Binder mutations at the thioredoxin domain of human thioredoxin-related transmembrane protein 1

The target is the thioredoxin domain of human thioredoxin-related transmembrane protein 1.

Target sequence: RRSNVRVITDENWRELLEGDWMIEFYAPWCPACQNLQPEWESFAEWGEDLEVNIAKVDVTEQPGLSGRFIITALPTIYHCKDGEFRRYQGPRTKKDFINFISDKEW

Starting minibinder sequence: MTRRERMIAEDRMLIAKHGELAAEFRAKKDKAERAGDKAQFNINRGGEAVPKLRKRHFQDELAELLQ

Backbone model:
């Protein structure tokens, strides 16, 4: 409703196959994920201007998605463009997420 | 190879991989239990649950593909 972060699940994941995406795999109980949350929400406010979809996947509820990506550490962030996935390994700040997208660092 | 055959092969690989991960957590859980370390027991019991759920998901998917 008020969040610009799209919720992706095993039911709607095919939406990732089109367009440009930044995707966080997280769990509600994960301290690092909790610390990332405000940065991720703030980054998502820029999504329309950057022409990128900002999403999250709850690994505790999405065994298909989290299993296909073999998510073993949290949070794990991927960039996806037109169905091609690459893990984001940069700093986990809004500034660095925005720079990654705007500079096309993938 | 057909799309269906590729999905079957991928599901079998994922079932094996998540089975491996579950077994690793189970071994750590069992070691923690023998040591009386309740914190590590609970951490690894929780860790084991995730790949077990993922394995189940792909087993169900594989069963559908084989019918």
């Amino acid at each position: 409703r008020r969040s610009n972060v799209r919720v992706i699940t095993d039911e709607n994941w095919r939406e990732l196959l089109e367009g440009d995406w930044m995707i966080e795999f997280y769990a509600p109980w994960c301290p690092a994920c909790q610390n990332l949350q405000p940065e991720w929400e703030s980054f998502a406010e820029w999504g329309e201007d950057l022409e990128v979809n900002i999403a999250k996947v709850d690994v505790t509820e999405q065994p298909g998605l989290s299993g296909r990506f073999i998510i073993t550490a949290l949070p794990t962030i991927y960039h996806c463009k037109d169905g091609e996935f690459r893990r984001y390994q940069g700093p986990r700040t809004k500034k660095d997420f925005i720079n990654f997208i705007s500079d096309k660092e993938w | 190879m057909t799309r269906r055959e590729r999905m079957i092969a991928e599901d079998r690989m994922l079932i094996a991989k998540h089975g491996e991960l579950a077994a690793e957590f189970r071994a750590k859980k069992d070691k923690a239990e023998r040591a009386g370390d309740k914190a590590q027991f609970n951490i690894n019991r929780g860790g084991e649950a995730v790949p077990k759920l993922r394995k189940r998901h792909f087993q169900d998917e594989l069963a559908e593909l084989l019918q």

All structures are predicted, and every binding outcome is computed from them rather than measured.

The first step mutates binder histidine 57 to leucine and gives a large predicted loss. His57 rests against the target's helical residues Pro63 and Gly64, whereas the leucine variant cannot be placed reliably on the target. A flat ring may suit this surface better than a branched chain. The starting design remains the current lead.

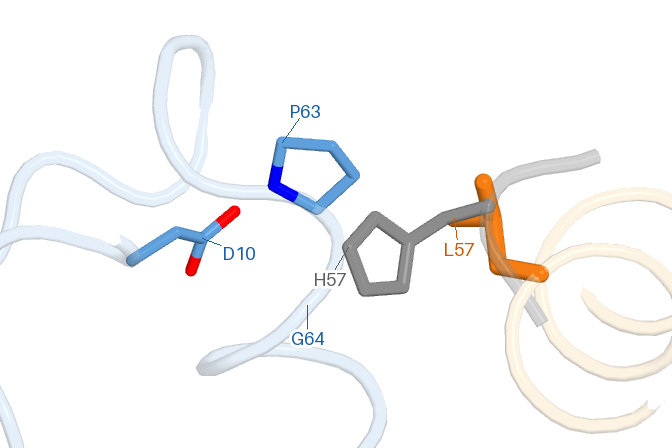
Histidine 57 to leucine, with the old side chain gray, the new one orange, and target Asp10, Pro63 and Gly64 blue. Throughout, dashed lines are the polar contacts of just the one model drawn; the discussion ignores those that don't recur across predictions.

Mutating phenylalanine 58 to histidine is predicted to diminish binding sharply. Phe58 covers target Gly64, Gly67 and Arg68, and with histidine no dependable binding arrangement emerges. Glycines leave the helix backbone exposed, and a smaller, more polar ring probably covers it less well.

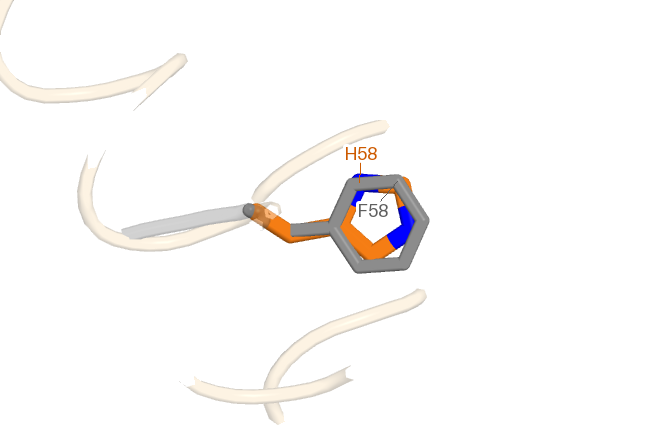
Phenylalanine 58 to histidine, with the old binder overlaid on the new pose and no target residue near enough to draw.

The next step combines glycine 47 to methionine with leucine 53 to lysine, for a large predicted gain. Gly47 has no consistent partner, but Met47 reaches Trp29, Thr72 and Leu74 in the target's loops. Lys53 keeps leucine's contact with target Pro63 and adds a hydrogen bond to the Thr60 backbone, while binder Val50 now meets target Val59. Both added nonpolar burial and the hydrogen bond could contribute, and their effects cannot be separated. The double mutant becomes the current lead.

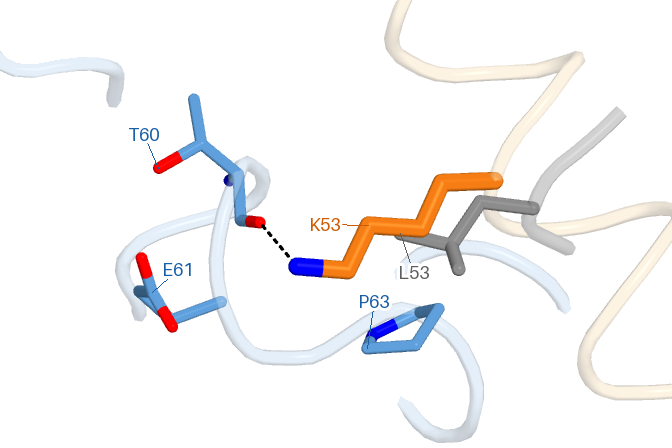
Leucine 53 to lysine, beside target Thr60, Glu61 and Pro63.

Pairing histidine 18 to tyrosine with histidine 57 to phenylalanine yields a poorer predicted binder. Tyr18 retains the hydrogen bond to the backbone of target Gly67 but leaves Ile70, while Phe57 preserves the contacts of His57. Binder Asp11 loses its salt bridge to target Arg68, and binder Leu14 separates from target Arg68 and Ile70. The losses fall on the binder's first helix, although this step isolates neither mutation.

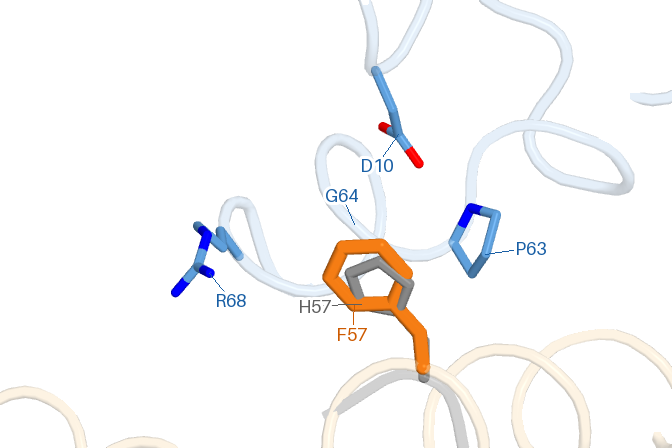
Histidine 57 to phenylalanine, with target Asp10, Pro63, Gly64 and Arg68.

Changing lysine 53 to tyrosine probably brings a predicted loss, so lysine stays. The ring lies against target Thr60 and Pro63 without the backbone hydrogen bond, which a flexible amine may be better placed to donate.

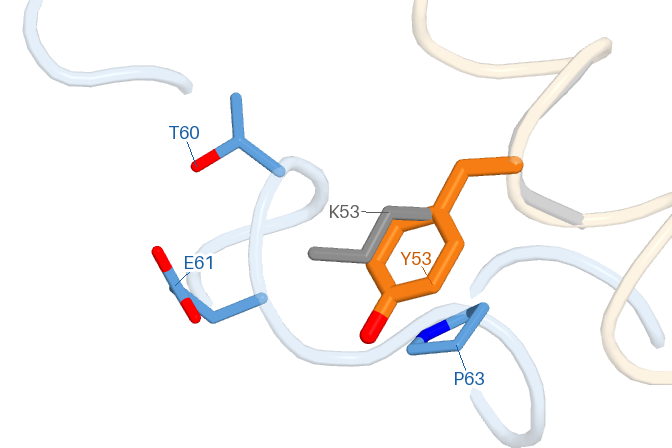
Lysine 53 to tyrosine, near target Thr60, Glu61 and Pro63.

Leucine 14 to glutamine is predicted to destabilize the complex severely. Leu14 sits against target Arg68 and Ile70, and the glutamine variant has no reliable docked position. A polar amide is plausibly a poor partner for isoleucine and the hydrocarbon stem of arginine.

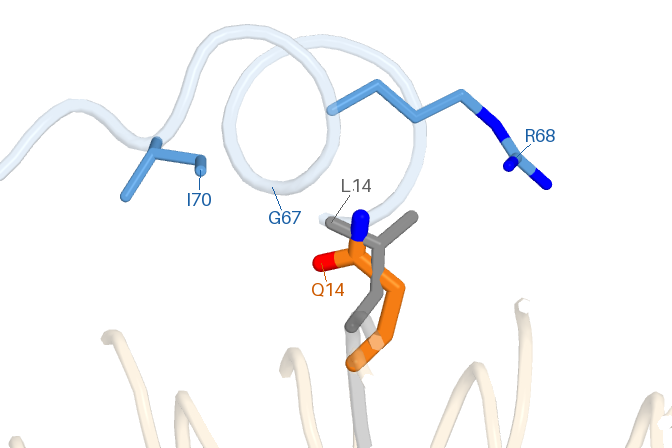
Leucine 14 to glutamine, with target Gly67, Arg68 and Ile70.

Aspartate 11 to tryptophan makes a much poorer predicted binder. The indole touches target Arg68 but cannot replace aspartate's salt bridge, and binder Glu10 and Glu61 also lose their bridges to that arginine. The bulky ring appears to disrupt the whole acidic cluster.

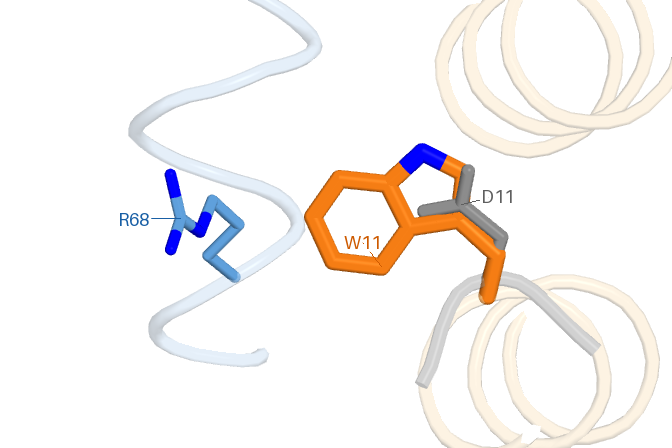
Aspartate 11 to tryptophan, beside target Arg68.

Mutating arginine 54 to leucine produces a large predicted loss. Arg54 runs along target Pro63, Ser66, Gly67 and Ile71, hydrogen bonding to Ser66 and the Ile71 backbone. Leucine makes neither bond and no longer reaches Ile71. Binder Met47, Val50 and Lys53 gain loop contacts, but binder Glu10 and Asp11 release target Arg68, and binder Leu14 leaves target Ile70, suggesting an unfavorable shift in how the binder sits.

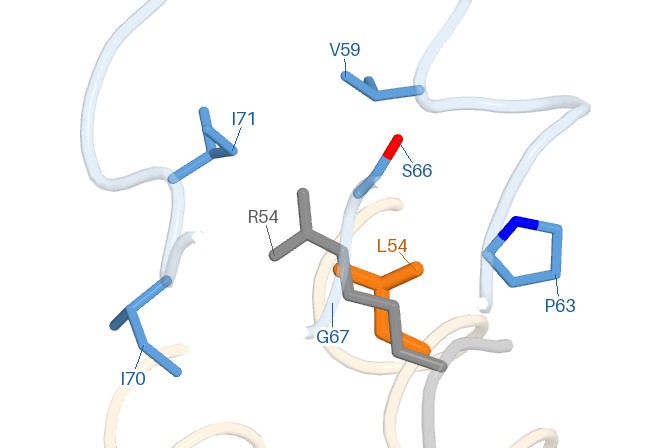
Arginine 54 to leucine, among target Pro63, Ser66, Gly67 and Ile71.

Leucine 21 to serine is predicted to diminish binding. Serine does not maintain leucine's contact with target Thr72, and binder Leu14 and His18 lose touch with target Arg68 and Ile70, respectively. The longer nonpolar side chain may help seat the first helix.

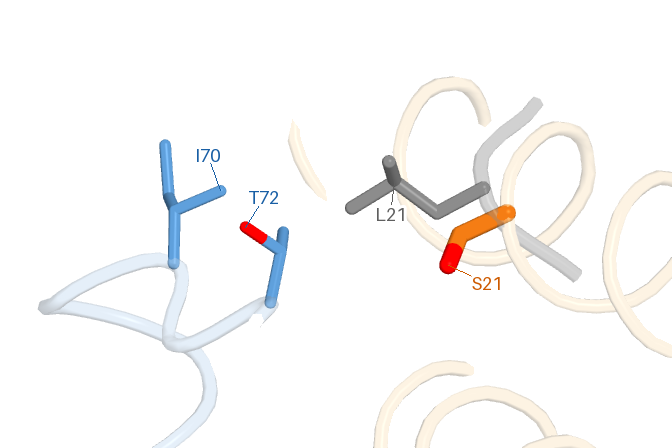
Leucine 21 to serine, near target Ile70 and Thr72.

Mutating arginine 54 to valine is predicted to boost binding strongly, and this variant becomes the current lead. Valine touches only target Pro63 and Gly67, giving up arginine's hydrogen bonds. The salt bridge from binder Asp11 and the hydrogen bond from binder His18 also disappear, so the contacts do not explain the gain. Given the leucine result, compact shape seems a likelier cause than hydrophobicity alone.

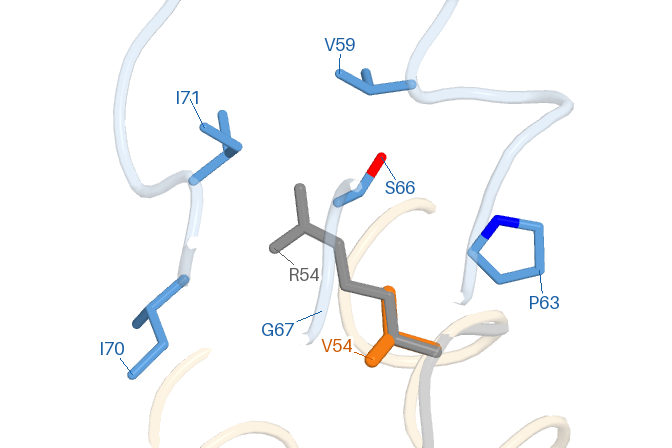
Arginine 54 to valine, among target Pro63, Ser66, Gly67 and Ile71.

Glycine 46 to arginine leaves predicted binding about the same and is not carried forward. Arginine lies against target Trp29, which glycine only grazes, and binder His18 regains its hydrogen bond. Binder Ile43 loses target Pro31, however, and these changes may offset one another.

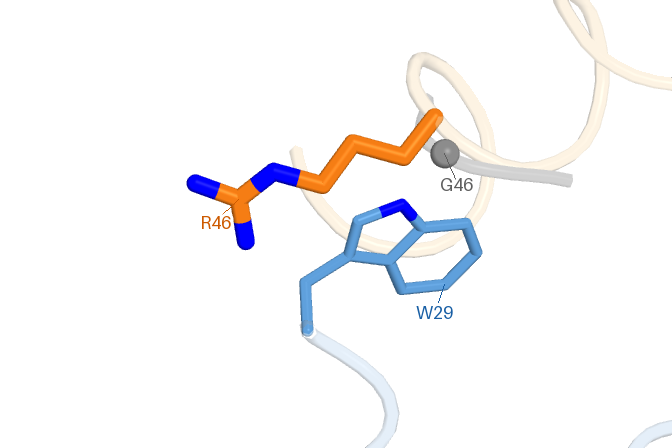
Glycine 46 to arginine, beside target Trp29.

Methionine 1 to serine is essentially neutral in the prediction, and the current lead stands. Neither residue engages the target consistently from this terminal loop.

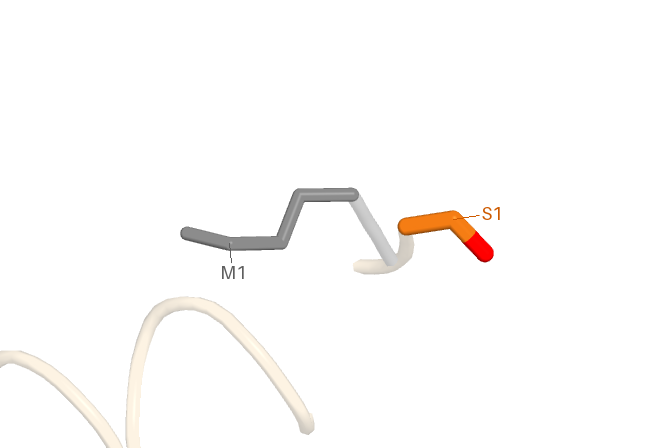
Methionine 1 to serine, with no target residue close enough to show.

Together, valine 54 to threonine and phenylalanine 58 to tryptophan are predicted to destabilize the complex greatly. Thr54 only skims target Pro63, Ser66 and Gly67, and Trp58 keeps target Gly64 and Arg68 but loses Gly67. Binder Glu61 loses its salt bridge, and binder Ile43 and Lys53 part from target Pro31 and Pro63, respectively. Added polarity, added bulk or both may spoil the close fit against the target helix.

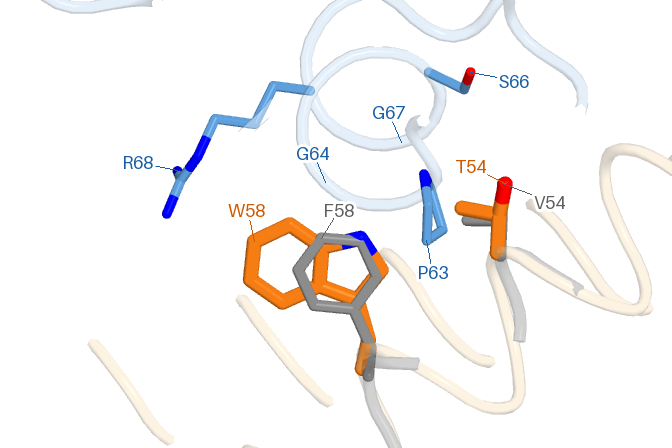
Valine 54 to threonine and phenylalanine 58 to tryptophan, with target Pro63, Gly64, Ser66, Gly67 and Arg68.

Leucine 21 to serine, now made in the lead carrying Val54, gives a predicted loss. Contact with target Thr72 becomes marginal, and binder Ile43 leaves target Pro31, although binder His18 recovers its hydrogen bond. The agreement between two backgrounds suggests that serine is too short or too polar here.

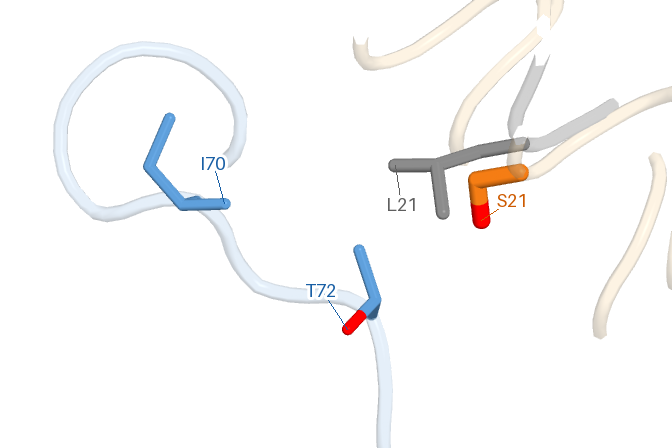
Leucine 21 to serine, with target Ile70 and Thr72.

Histidine 57 to phenylalanine, this time alone, makes little difference to predicted binding and is not retained. Either ring covers target Pro63 and Gly64, though binder Ile43 and Lys53 lose their proline contacts in the variant. This supports a preference for a flat ring and suggests that the earlier paired loss involves Tyr18.

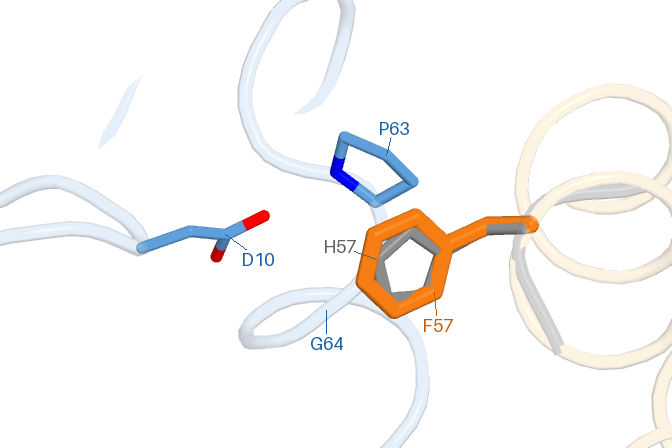
Histidine 57 to phenylalanine, beside target Asp10, Pro63 and Gly64.

Histidine 18 to threonine results in a far poorer predicted binder. His18 spans target Gly67 and Ile70, while threonine holds neither, presumably for lack of reach. The binder also loses the Glu10 salt bridge and the proline contacts of Ile43 and Lys53.

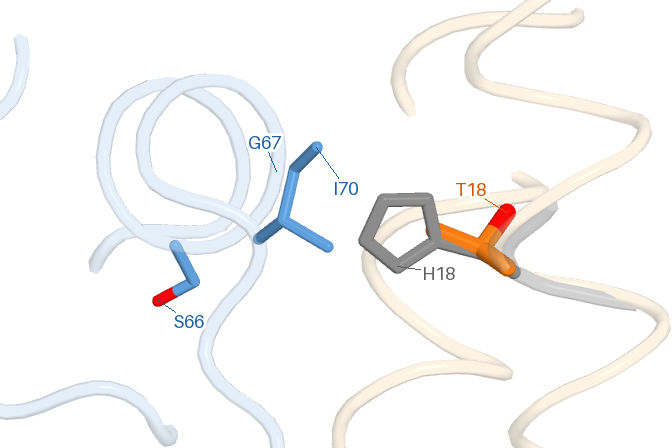
Histidine 18 to threonine, near target Ser66, Gly67 and Ile70.

A step combining lysine 53 to leucine with histidine 57 to glutamine is predicted to diminish binding substantially. In the current lead, Lys53 bonds to the backbone of target Thr60 and forms a salt bridge with target Glu61. Leucine touches Thr60 and Pro63 but can make neither polar interaction, and Gln57 keeps target Pro63 without Gly64. Binder Phe58 also leaves target Gly67, and the binder's own Glu61 releases target Arg68. New contacts from binder His18 and Met47 apparently do not compensate, and the loss cannot be assigned to either mutation alone.

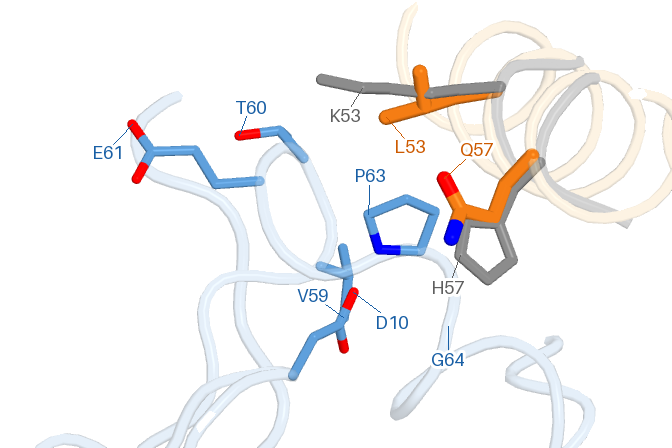
Lysine 53 to leucine and histidine 57 to glutamine, with target Thr60, Glu61, Pro63 and Gly64.

Isoleucine 43 to tyrosine gives a slight predicted gain and enters the current lead. Ile43 touches target Pro31, whereas tyrosine leans on target Trp29 and hydrogen bonds to the Leu74 backbone. A ring with a polar tip seems suited to a site offering both aromatic surface and exposed backbone.

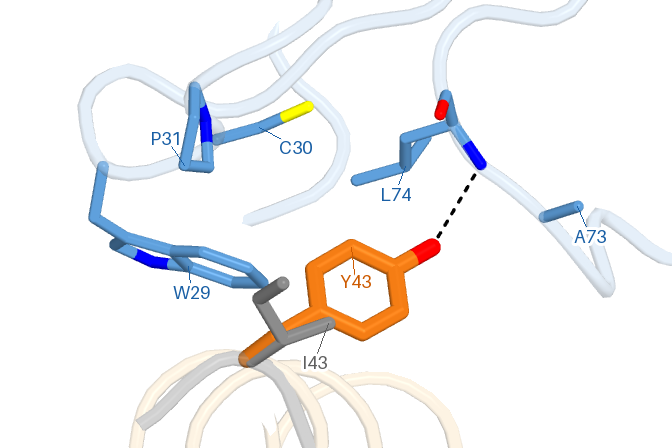
Isoleucine 43 to tyrosine, among target Trp29, Pro31, Ala73 and Leu74.

Proline 51 to methionine is predicted to stabilize the complex and is kept. Proline has no lasting target contact, and methionine only brushes target Ile71 and Thr72. Nearby, binder Met47 gains target Thr72 and binder Val50 gains target Thr60, while binder Phe25 loses its contact with Thr72. The benefit may be indirect, since removing a proline restores a backbone hydrogen bond donor and could let the second helix settle against the target loops.

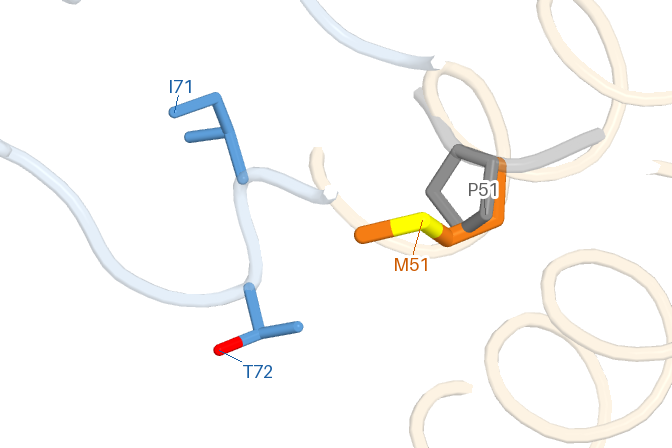
Proline 51 to methionine, near target Ile71 and Thr72.

This last variant is the best overall and a far better predicted binder than the start. It carries the substituted residues Tyr43, Met47, Met51, Lys53 and Val54.

Final sequence: MTRRERMIAEDRMLIAKHGELAAEFRAKKDKAERAGDKAQFNYNRGMEAVMKKVKRHFQDELAELLQ

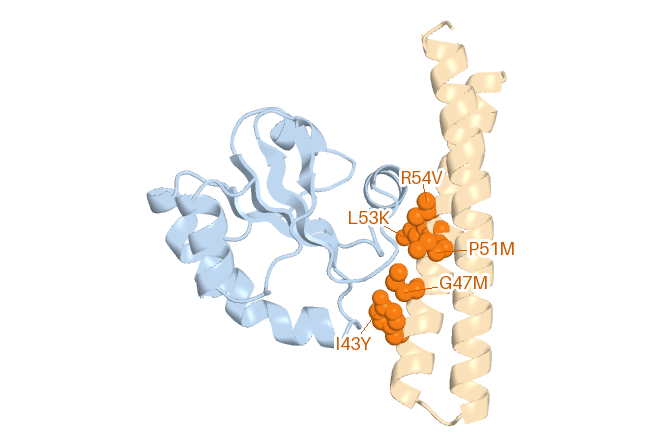
The whole final complex, with the target pale blue, the binder pale orange and side chains that differ from the start as orange spheres.

The predictions favor a binder that closely covers the target helix from Pro63 to Arg68, using a compact valine at binder position 54, a flat histidine or phenylalanine at 57, and phenylalanine at 58. Acidic binder residues, Glu10 and Glu61, pair with target Arg68. On the first helix, nonpolar Leu14 and Leu21 meet target Ile70 and Thr72, and the His18 ring reaches target Gly67. Against the target loops, the favored binder residues are Tyr43 for ring contact and a backbone hydrogen bond, and nonpolar Met47 with hydrogen-bonding Lys53, whose gain is seen as a pair. Methionine is preferred to proline at 51.

The predictions disfavor polar replacements for the binder's leucines at 14 and 21, a short side chain at 18, a bulky ring at 11, leucine at 54 or 57, and histidine at 58. The substitutions tried at 1 and 46 offer no advantage. On this surface, side-chain shape appears to matter more than simply adding contacts.